# Editing a minibinder against a GFA family protein

The starting design was a 93-residue helical minibinder modelled against a GFA family protein from a Verrucomicrobiota bacterium. All structures and binding effects described here came from computation, not measurement.

Target: MWPWWPDGLKSHSRRVLLRRDPLSCYRTNCHCGNCRRAIGAQSVAWVIVDRVNFVIEKGEPRRFRTDTEAWRTFCPTCGTSITYESDRRADQVDLTTGSLDTPGDFAPQSDTYADEKVEWVGLVERLS

Starting binder: NRLANELINQFRDEATKIVREAGDPDADNLVGFYANKAQLSLASLEQVSLEDFREAIQEAAQSIIEAQGGDPEVARKVRGVADRIIERFRELQ

Backbone model:
């Protein structure tokens, strides 16, 4: 239920934990072409966290090396995209919002790369 | 404080342009992350002083500059934006 719950989550599949306070996360909806094609979606919501607050408690994600100097991790059992980890942002990890147990708690606060937006996709309005 | 948040958003927008022009494809997410930290650092304060605002913006600017490898041109431009935004806060409060 709580992505930052220190006692972990009950799950039979892989689990991602935010180890500490998630308040320093940055929630954004990305419109860049790389994310659209990699995920197969018109835009992708991300929760960007300090790497020290991110831990994979269960499972062994696989990695794919992008042509943008980054790694994408995904679950080889179910195919779920989990992270984007840029070499240029080594202290951070981008988590797919849709892969979280409670995605409704992480509404995007911004749109990034809006200049690459597909024309029929709307922009996220500030929710808080 | 509404003024502080609005000015940090302006800092984010201007700094993002600088980092994009320096060739970083991660500019929006990098700058947005640190601008958001600046907003969060001020969120618990009942009133935001000029000193509090200056410290938040300067920390964000420094973090962005370090993430760019300390590039002198990026550093000069980002510090310039930070200074202008801090002065606007002083003028408008």
């Amino acid at each position: 239920m709580w992505p930052w719950w220190p006692d972990g989550l009950k799950s039979h599949s892989r689990r991602v934990l935010l180890r500490r306070d998630p308040l320093s996360c940055y929630r954004t909806n990305c419109h860049c072409g790389n994310c659209r094609r990699a995920i197969g979606a018109q835009s992708v919501a991300w929760v960007i966290v300090d790497r020290v607050n991110f831990v994979i408690e269960k499972g062994e994600p696989r990695r794919f090396r992008t042509d943008t100097e980054a790694w994408r991790t995904f679950c080889p059992t179910c195919g779920t995209s989990i992270t984007y980890e840029s070499d240029r942002r080594a202290d951070q990890v981008d988590l797919t919002t849709g892969s979280l147990d409670t995605p409704g708690d992480f509404a995007p606060q911004s749109d990034t790369y809006a200049d690459e937006k597909v024309e029929w996709v709307g922009l996220v309005e500030r929710l808080s | 404080n509404r003024l502080a948040n609005e000015l940090i958003n302006q800092f984010r927008d201007e700094a993002t342009k600088i980092v994009r022009e320096a060739g970083d494809p991660d500019a929006d997410n990098l700058v947005g992350f640190y601008a958001n930290k600046a907003q969060l650092s001020l969120a618990s304060l009942e009133q935001v002083s000029l000193e509090d605002f200056r410290e938040a913006i300067q920390e964000a600017a420094q973090s962005i500059i370090e993430a760019q490898g300390g590039d002198p041109e990026v550093a000069r431009k980002v510090r310039g934006v930070a200074d202008r935004i801090i002065e606007r806060f002083r003028e408008l409060q």

The binder's second helix lay across the target, with Phe33 resting against target Tyr26, Ile48, Val49, Asp50 and Gln92, and Lys37 forming a salt bridge to target Asp50. In the preceding loop, Asp24 and Asp26 paired with target Arg88 and Arg89, while Arg20 in the first helix reached target Asp115. Throughout, residues belong to the binder unless labelled as the target's.

## Asp24 to Gln, Phe33 to Tyr

In this model, aspartate 24 to glutamine and phenylalanine 33 to tyrosine appeared to leave the binder worse at binding. Gln24 replaced the salt bridge to target Arg88 with a hydrogen bond and packing. Tyr33 hydrogen-bonded to target Asp50 but lost target Tyr26 and Val49. Either trade could have been costly, and the starting design remained the running best.

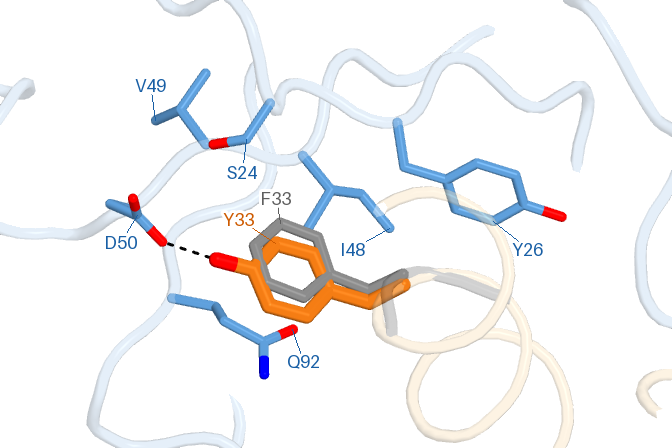
Phenylalanine 33 to tyrosine, with the old side chain gray, the new one orange, and target residues including Ile48 and Asp50 blue. Here and below, any dashes link polar atoms that lie close in one sampled model; the text follows the consensus of the predictions, so the two can differ.

## Asn9 to Leu, Phe33 to Lys

In the variant combining asparagine 9 to leucine with phenylalanine 33 to lysine, predicted binding was far weaker than in the running best. No reliable bound arrangement emerged. Asn9 had made no lasting contact, so the likelier cause was placing a charge where the ring had covered target Ile48 and Val49.

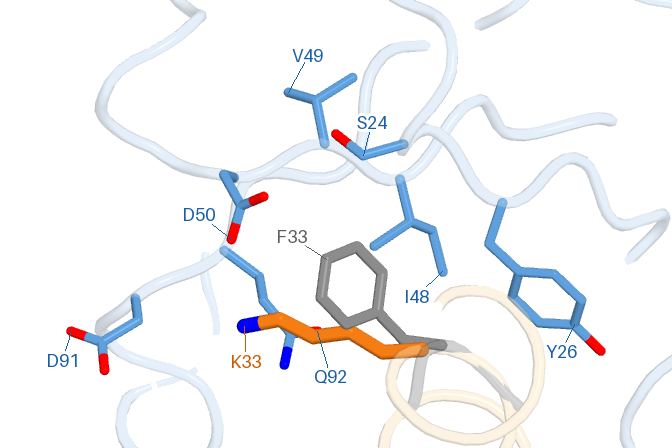
Phenylalanine 33 to lysine, overlaid on the earlier pose near target Tyr26 and Ile48.

## Leu40 to Val, Glu59 to Arg

With leucine 40 to valine and glutamate 59 to arginine installed, the design was predicted to be a superior binder. The shorter Val40 kept touching target Ser24 but left target Leu23. Tyr34 gained a hydrogen bond to target Asp91, and Asn36 switched from the backbone of target Cys25 to that of target Ser24, suggesting that the second helix had settled differently. Position 59, in the third helix, stayed off the interface. Both edits were carried forward.

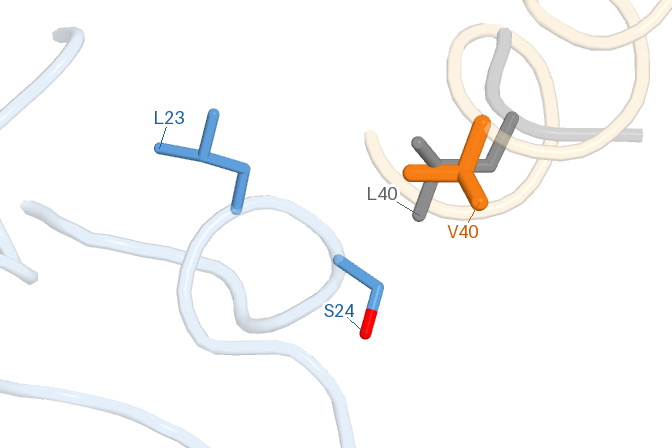
Leucine 40 to valine, beside target Leu23 and Ser24.

## Asp13 to Trp, Gly32 to His

Once edited by aspartate 13 to tryptophan and glycine 32 to histidine, the design was expected to bind much less strongly. Trp13 found no stable partner. His32 reached target Tyr26 and Thr112, but Asn36 and Val40 lost target Ser24. Adding a side chain where glycine had none may have pushed the helix away. Neither edit was kept.

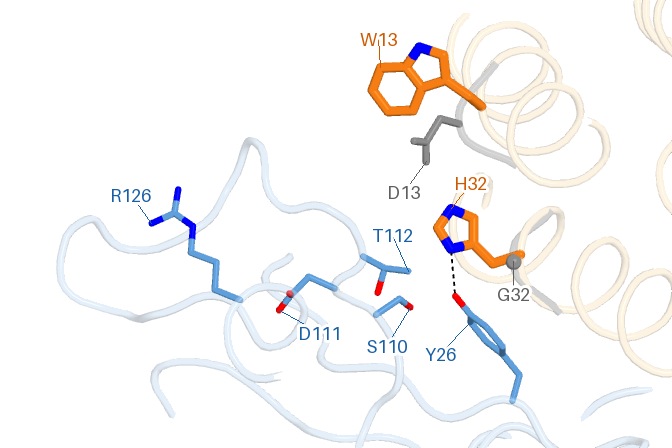
Glycine 32 to histidine and aspartate 13 to tryptophan, with target Tyr26, Thr112 and Arg126.

## Ala27 to Glu, Asp28 to Ser

As far as predicted binding went, alanine 27 to glutamate with aspartate 28 to serine was highly detrimental. At the start of the second helix, Asp28 had nestled against target Thr112 and Tyr113, hydrogen-bonding to the latter's backbone. Ser28, perhaps too short, merely grazed them, and Glu27 hardly reached target Arg88. Asp26 also lost its salt bridge. The pair was discarded.

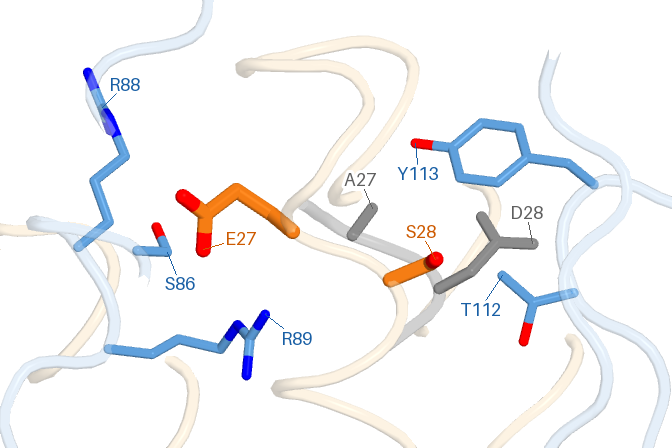
Aspartate 28 to serine and alanine 27 to glutamate, near target Arg88, Thr112 and Tyr113.

## Leu30 to Met, Gly32 to Glu

In this model, leucine 30 to methionine and glycine 32 to glutamate appeared to make binding far worse, and both were dropped. Met30 preserved the contact with target Arg89. Glu32 engaged target Tyr26 and Thr112 while Asn36 and Val40 again lost target Ser24. That glutamate and histidine behaved alike suggested crowding rather than a problem of charge.

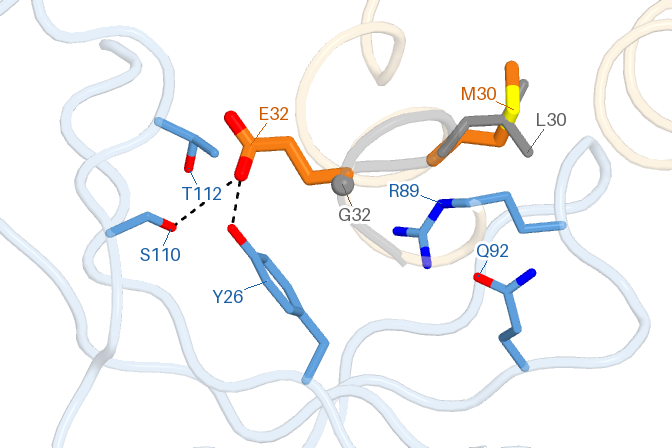
Glycine 32 to glutamate and leucine 30 to methionine, with target Tyr26, Arg89 and Thr112.

## Asn5 to Asp, Phe33 to Gln

In the variant with asparagine 5 to aspartate and phenylalanine 33 to glutamine, computed binding was far weaker than in the running best. The binder could not be placed with confidence. Since Asn5 had lacked a steady partner, the probable cause was that a flexible, polar glutamine could not replace the ring's broad hydrophobic face.

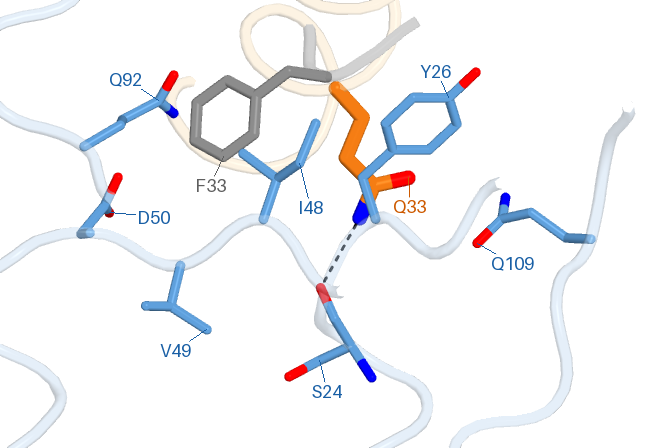
Phenylalanine 33 to glutamine, near target Tyr26, Ile48 and Val49.

## Phe33 to His, Asn36 to Met

With phenylalanine 33 to histidine and asparagine 36 to methionine installed, the binder was predicted to be markedly inferior. His33 hydrogen-bonded to target Asp50 but gave up target Tyr26 and Val49. Met36 offered only packing where asparagine had hydrogen-bonded to target Ser24 and Gln109, and Tyr34 lost target Asp91. Both edits may have contributed, and neither was retained.

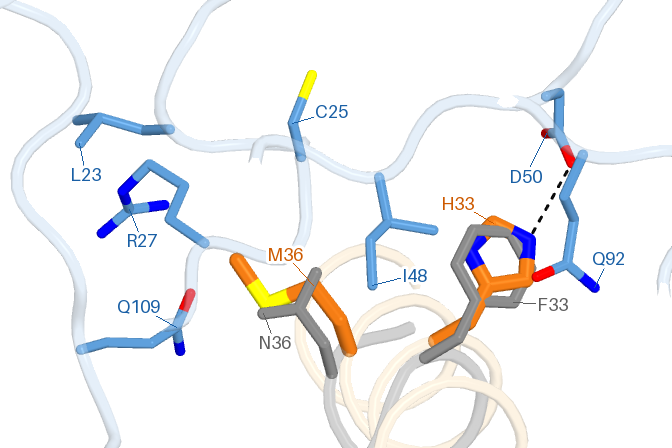
Phenylalanine 33 to histidine and asparagine 36 to methionine, with target Cys25, Asp50 and Gln109.

## Arg2 to Met, Asp24 to Gln

After arginine 2 to methionine and aspartate 24 to glutamine, the design was expected to bind less strongly than the running best. Position 2 stayed off the interface. Neutral Gln24 touched target Arg88 without a salt bridge, while Asp26 lost its hydrogen bond to target Ser86 and Asp28 its packing against target Tyr113. The charge may have helped seat the loop.

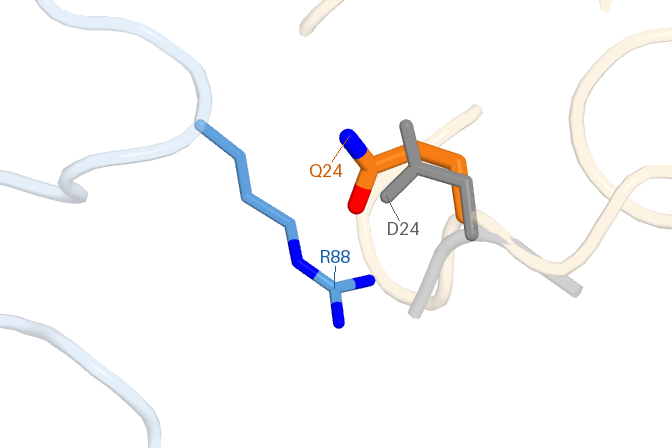
Aspartate 24 to glutamine, beside target Arg88.

## Asp26 to Glu, Ser44 to Thr

For modelled binding, aspartate 26 to glutamate with serine 44 to threonine was beneficial. Longer by a methylene group, Glu26 kept the salt bridge to target Arg89 and hydrogen bond to target Ser86, and added a hydrogen bond and packing with target Tyr84. Position 44 had no persistent contact before or after, making the extra reach the likelier explanation. Both edits joined the running best.

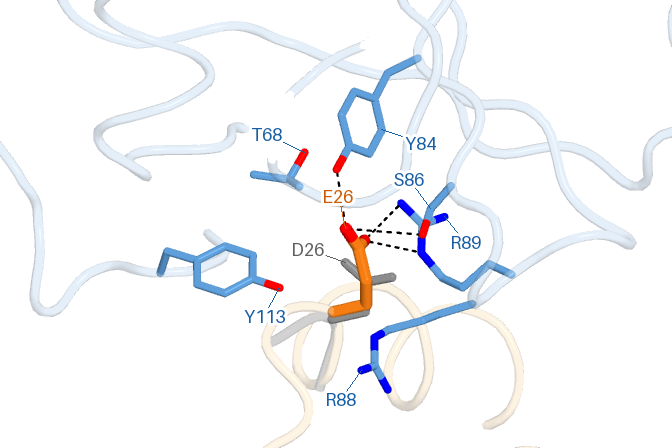
Aspartate 26 to glutamate, among target Tyr84, Ser86, Arg88 and Arg89.

## Glu26 to Gln, Lys37 to Leu

In this model, glutamate 26 to glutamine and lysine 37 to leucine appeared to leave a far poorer binder, and were rejected. No dependable complex was obtained. The edits removed the charges that had paired with target Arg89 and Asp50, plausibly loosening the loop and second helix together.

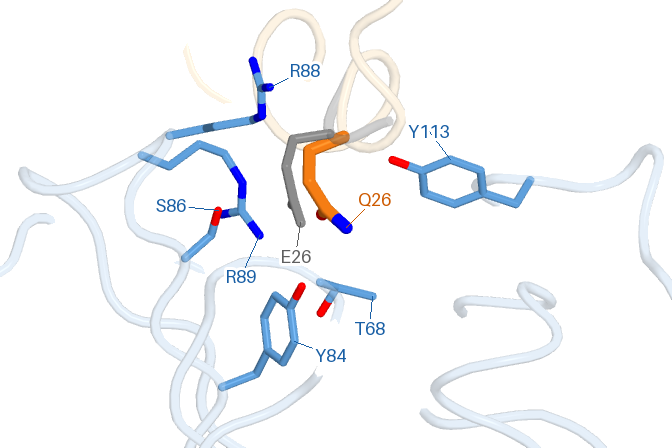
Glutamate 26 to glutamine, overlaid on the earlier pose near target Tyr84 and Arg89.

## Glu26 to Met, Phe33 to Tyr

In the variant with glutamate 26 to methionine and phenylalanine 33 to tyrosine, predicted binding was much weaker than in the running best. Met26 still lay against target Ser86, Arg88 and Arg89, but lacked glutamate's hydrogen bonds and salt bridge. Tyr33 hydrogen-bonded to target Asp50 and lost target Val49. A regained salt bridge between Asp24 and target Arg88 apparently could not compensate.

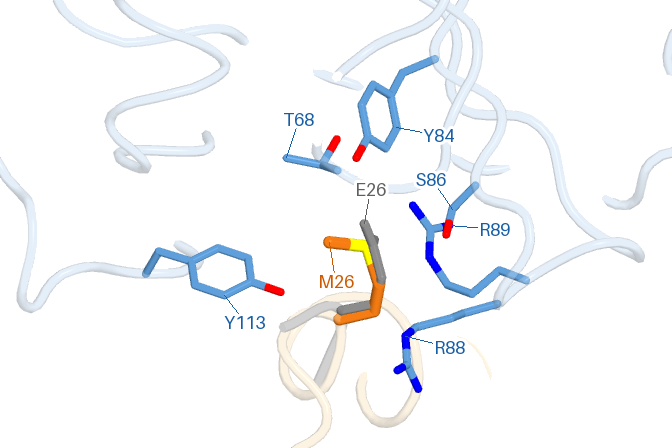
Glutamate 26 to methionine, among target Tyr84, Ser86, Arg88 and Arg89.

## Phe33 to Tyr, Tyr34 to Met

With phenylalanine 33 to tyrosine and tyrosine 34 to methionine installed, the binder was predicted to be roughly equivalent, and the running best stood. Tyr33 again traded target Val49 for a hydrogen bond to target Asp50, while Met34 gave up the bond to target Asp91. Unless these effects cancelled, Tyr33 was tolerable, pointing to its companion edits at positions 24 and 26 as the earlier liabilities.

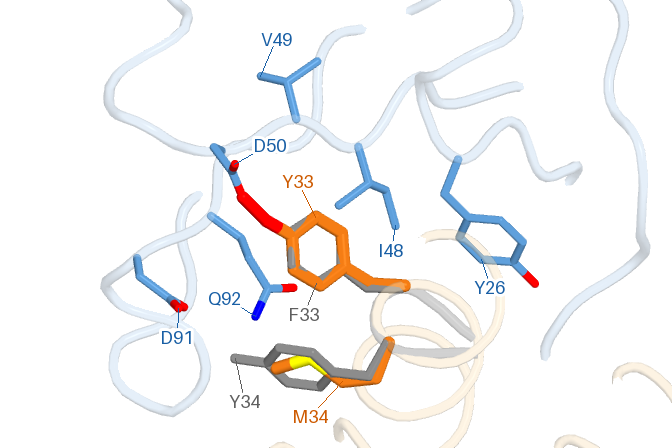
Phenylalanine 33 to tyrosine and tyrosine 34 to methionine, with target Asp50, Asp91 and Gln92.

## Asp28 to Asn, Leu30 to Met

Edited by aspartate 28 to asparagine and leucine 30 to methionine, the design was expected to bind far less strongly and was set aside. Met30 still touched target Arg89, but Asn28 lost its packing and hydrogen bonds with target Tyr113. An amide may suit that backbone less well than a carboxylate, although Met30 was never tested alone.

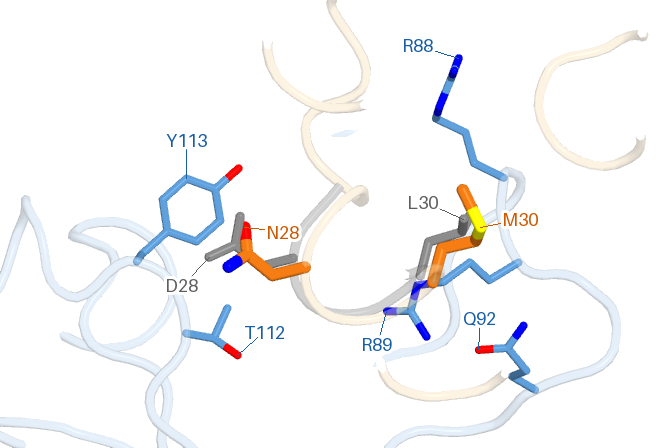
Aspartate 28 to asparagine and leucine 30 to methionine, near target Arg89, Thr112 and Tyr113.

## Ala27 to Val, Lys37 to Ile

As far as computed binding went, alanine 27 to valine with lysine 37 to isoleucine was strongly detrimental. Ile37 touched target Tyr26 but could not pair with target Asp50. Arg20 also lost its salt bridge and Glu26 its hydrogen bond to target Ser86, perhaps because the branched Val27 disturbed the adjoining loop. Neither edit went forward.

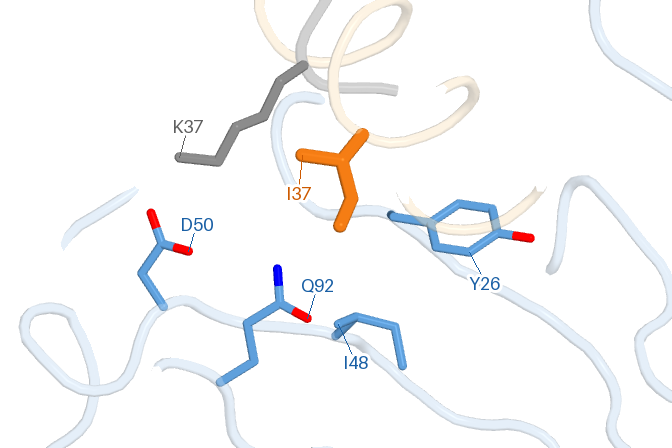
Lysine 37 to isoleucine, near target Tyr26 and Asp50.

## Arg12 to Glu, Asn29 to Lys

In this model, arginine 12 to glutamate and asparagine 29 to lysine appeared to improve binding. Glu12 turned a like-charge encounter with target Arg126 into a salt bridge, and its first-helix neighbours Asn5 and Asn9 reached target Ser128 and Arg126. Lys29 gave up a hydrogen bond to target Thr112 but touched target Cys30 and paired with target Asp94, despite the nearby positive charge of target Arg89. Either new charge pair could explain the gain, and both edits were kept.

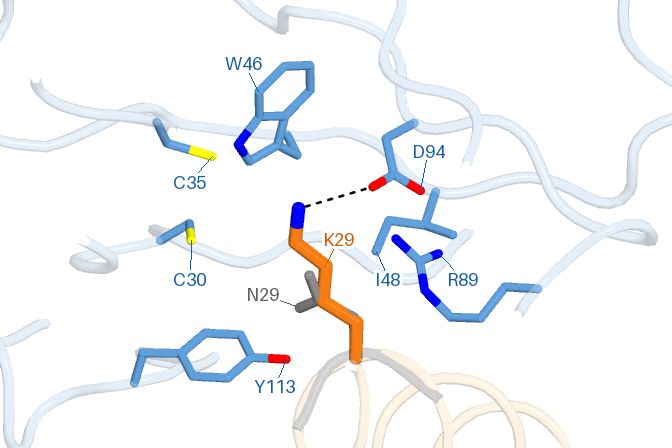
Asparagine 29 to lysine, among target Cys30, Ile48, Arg89 and Asp94.

## Lys29 to His, Gly32 to Glu

In the variant with lysine 29 to histidine and glycine 32 to glutamate, predicted binding was far weaker than in the running best. The binder's placement was uncertain. Shorter and mostly neutral, histidine probably could not maintain the salt bridge to target Asp94, and Glu32 may again have crowded target Tyr26.

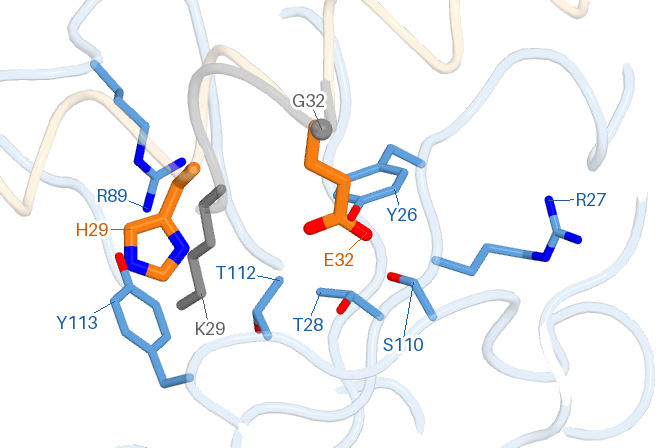
Lysine 29 to histidine and glycine 32 to glutamate, overlaid on the earlier pose near target Tyr26, Arg89 and Thr112.

## The final design and what the target wants

The best design carried Glu12, Glu26, Lys29, Val40, Thr44 and Arg59. It was predicted to bind far better than the start, with a confidently modelled interface.

Final binder: NRLANELINQFEDEATKIVREAGDPEADKLVGFYANKAQVSLATLEQVSLEDFREAIQRAAQSIIEAQGGDPEVARKVRGVADRIIERFRELQ

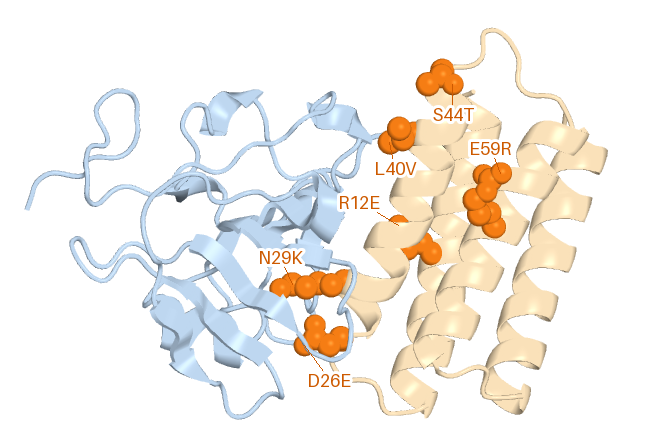
The final complex, with the target pale blue, the binder pale orange and side chains that differ from the start as orange spheres.

The predictions favored an aromatic ring at position 33 over target Ile48, with phenylalanine retained and tyrosine apparently tolerated. Around it, they favored complementary charges: Glu26 for target Arg89, Lys29 for target Asp94, Lys37 for target Asp50, Glu12 for target Arg126, and the unedited Arg20 for target Asp115. They also favored Asp28 against the backbone of target Tyr113, a polar Asn36, and compact residues at positions 27 and 40. Asp24 seemed preferable to glutamine, although its salt bridge was absent from the final model.

Because edits came in pairs, these individual preferences remained inferences. On that footing, the predictions argued against lysine, glutamine or histidine at position 33, against neutralizing the interface's charged anchors, and against putting a bulky side chain in place of Gly32, even one that makes new contacts.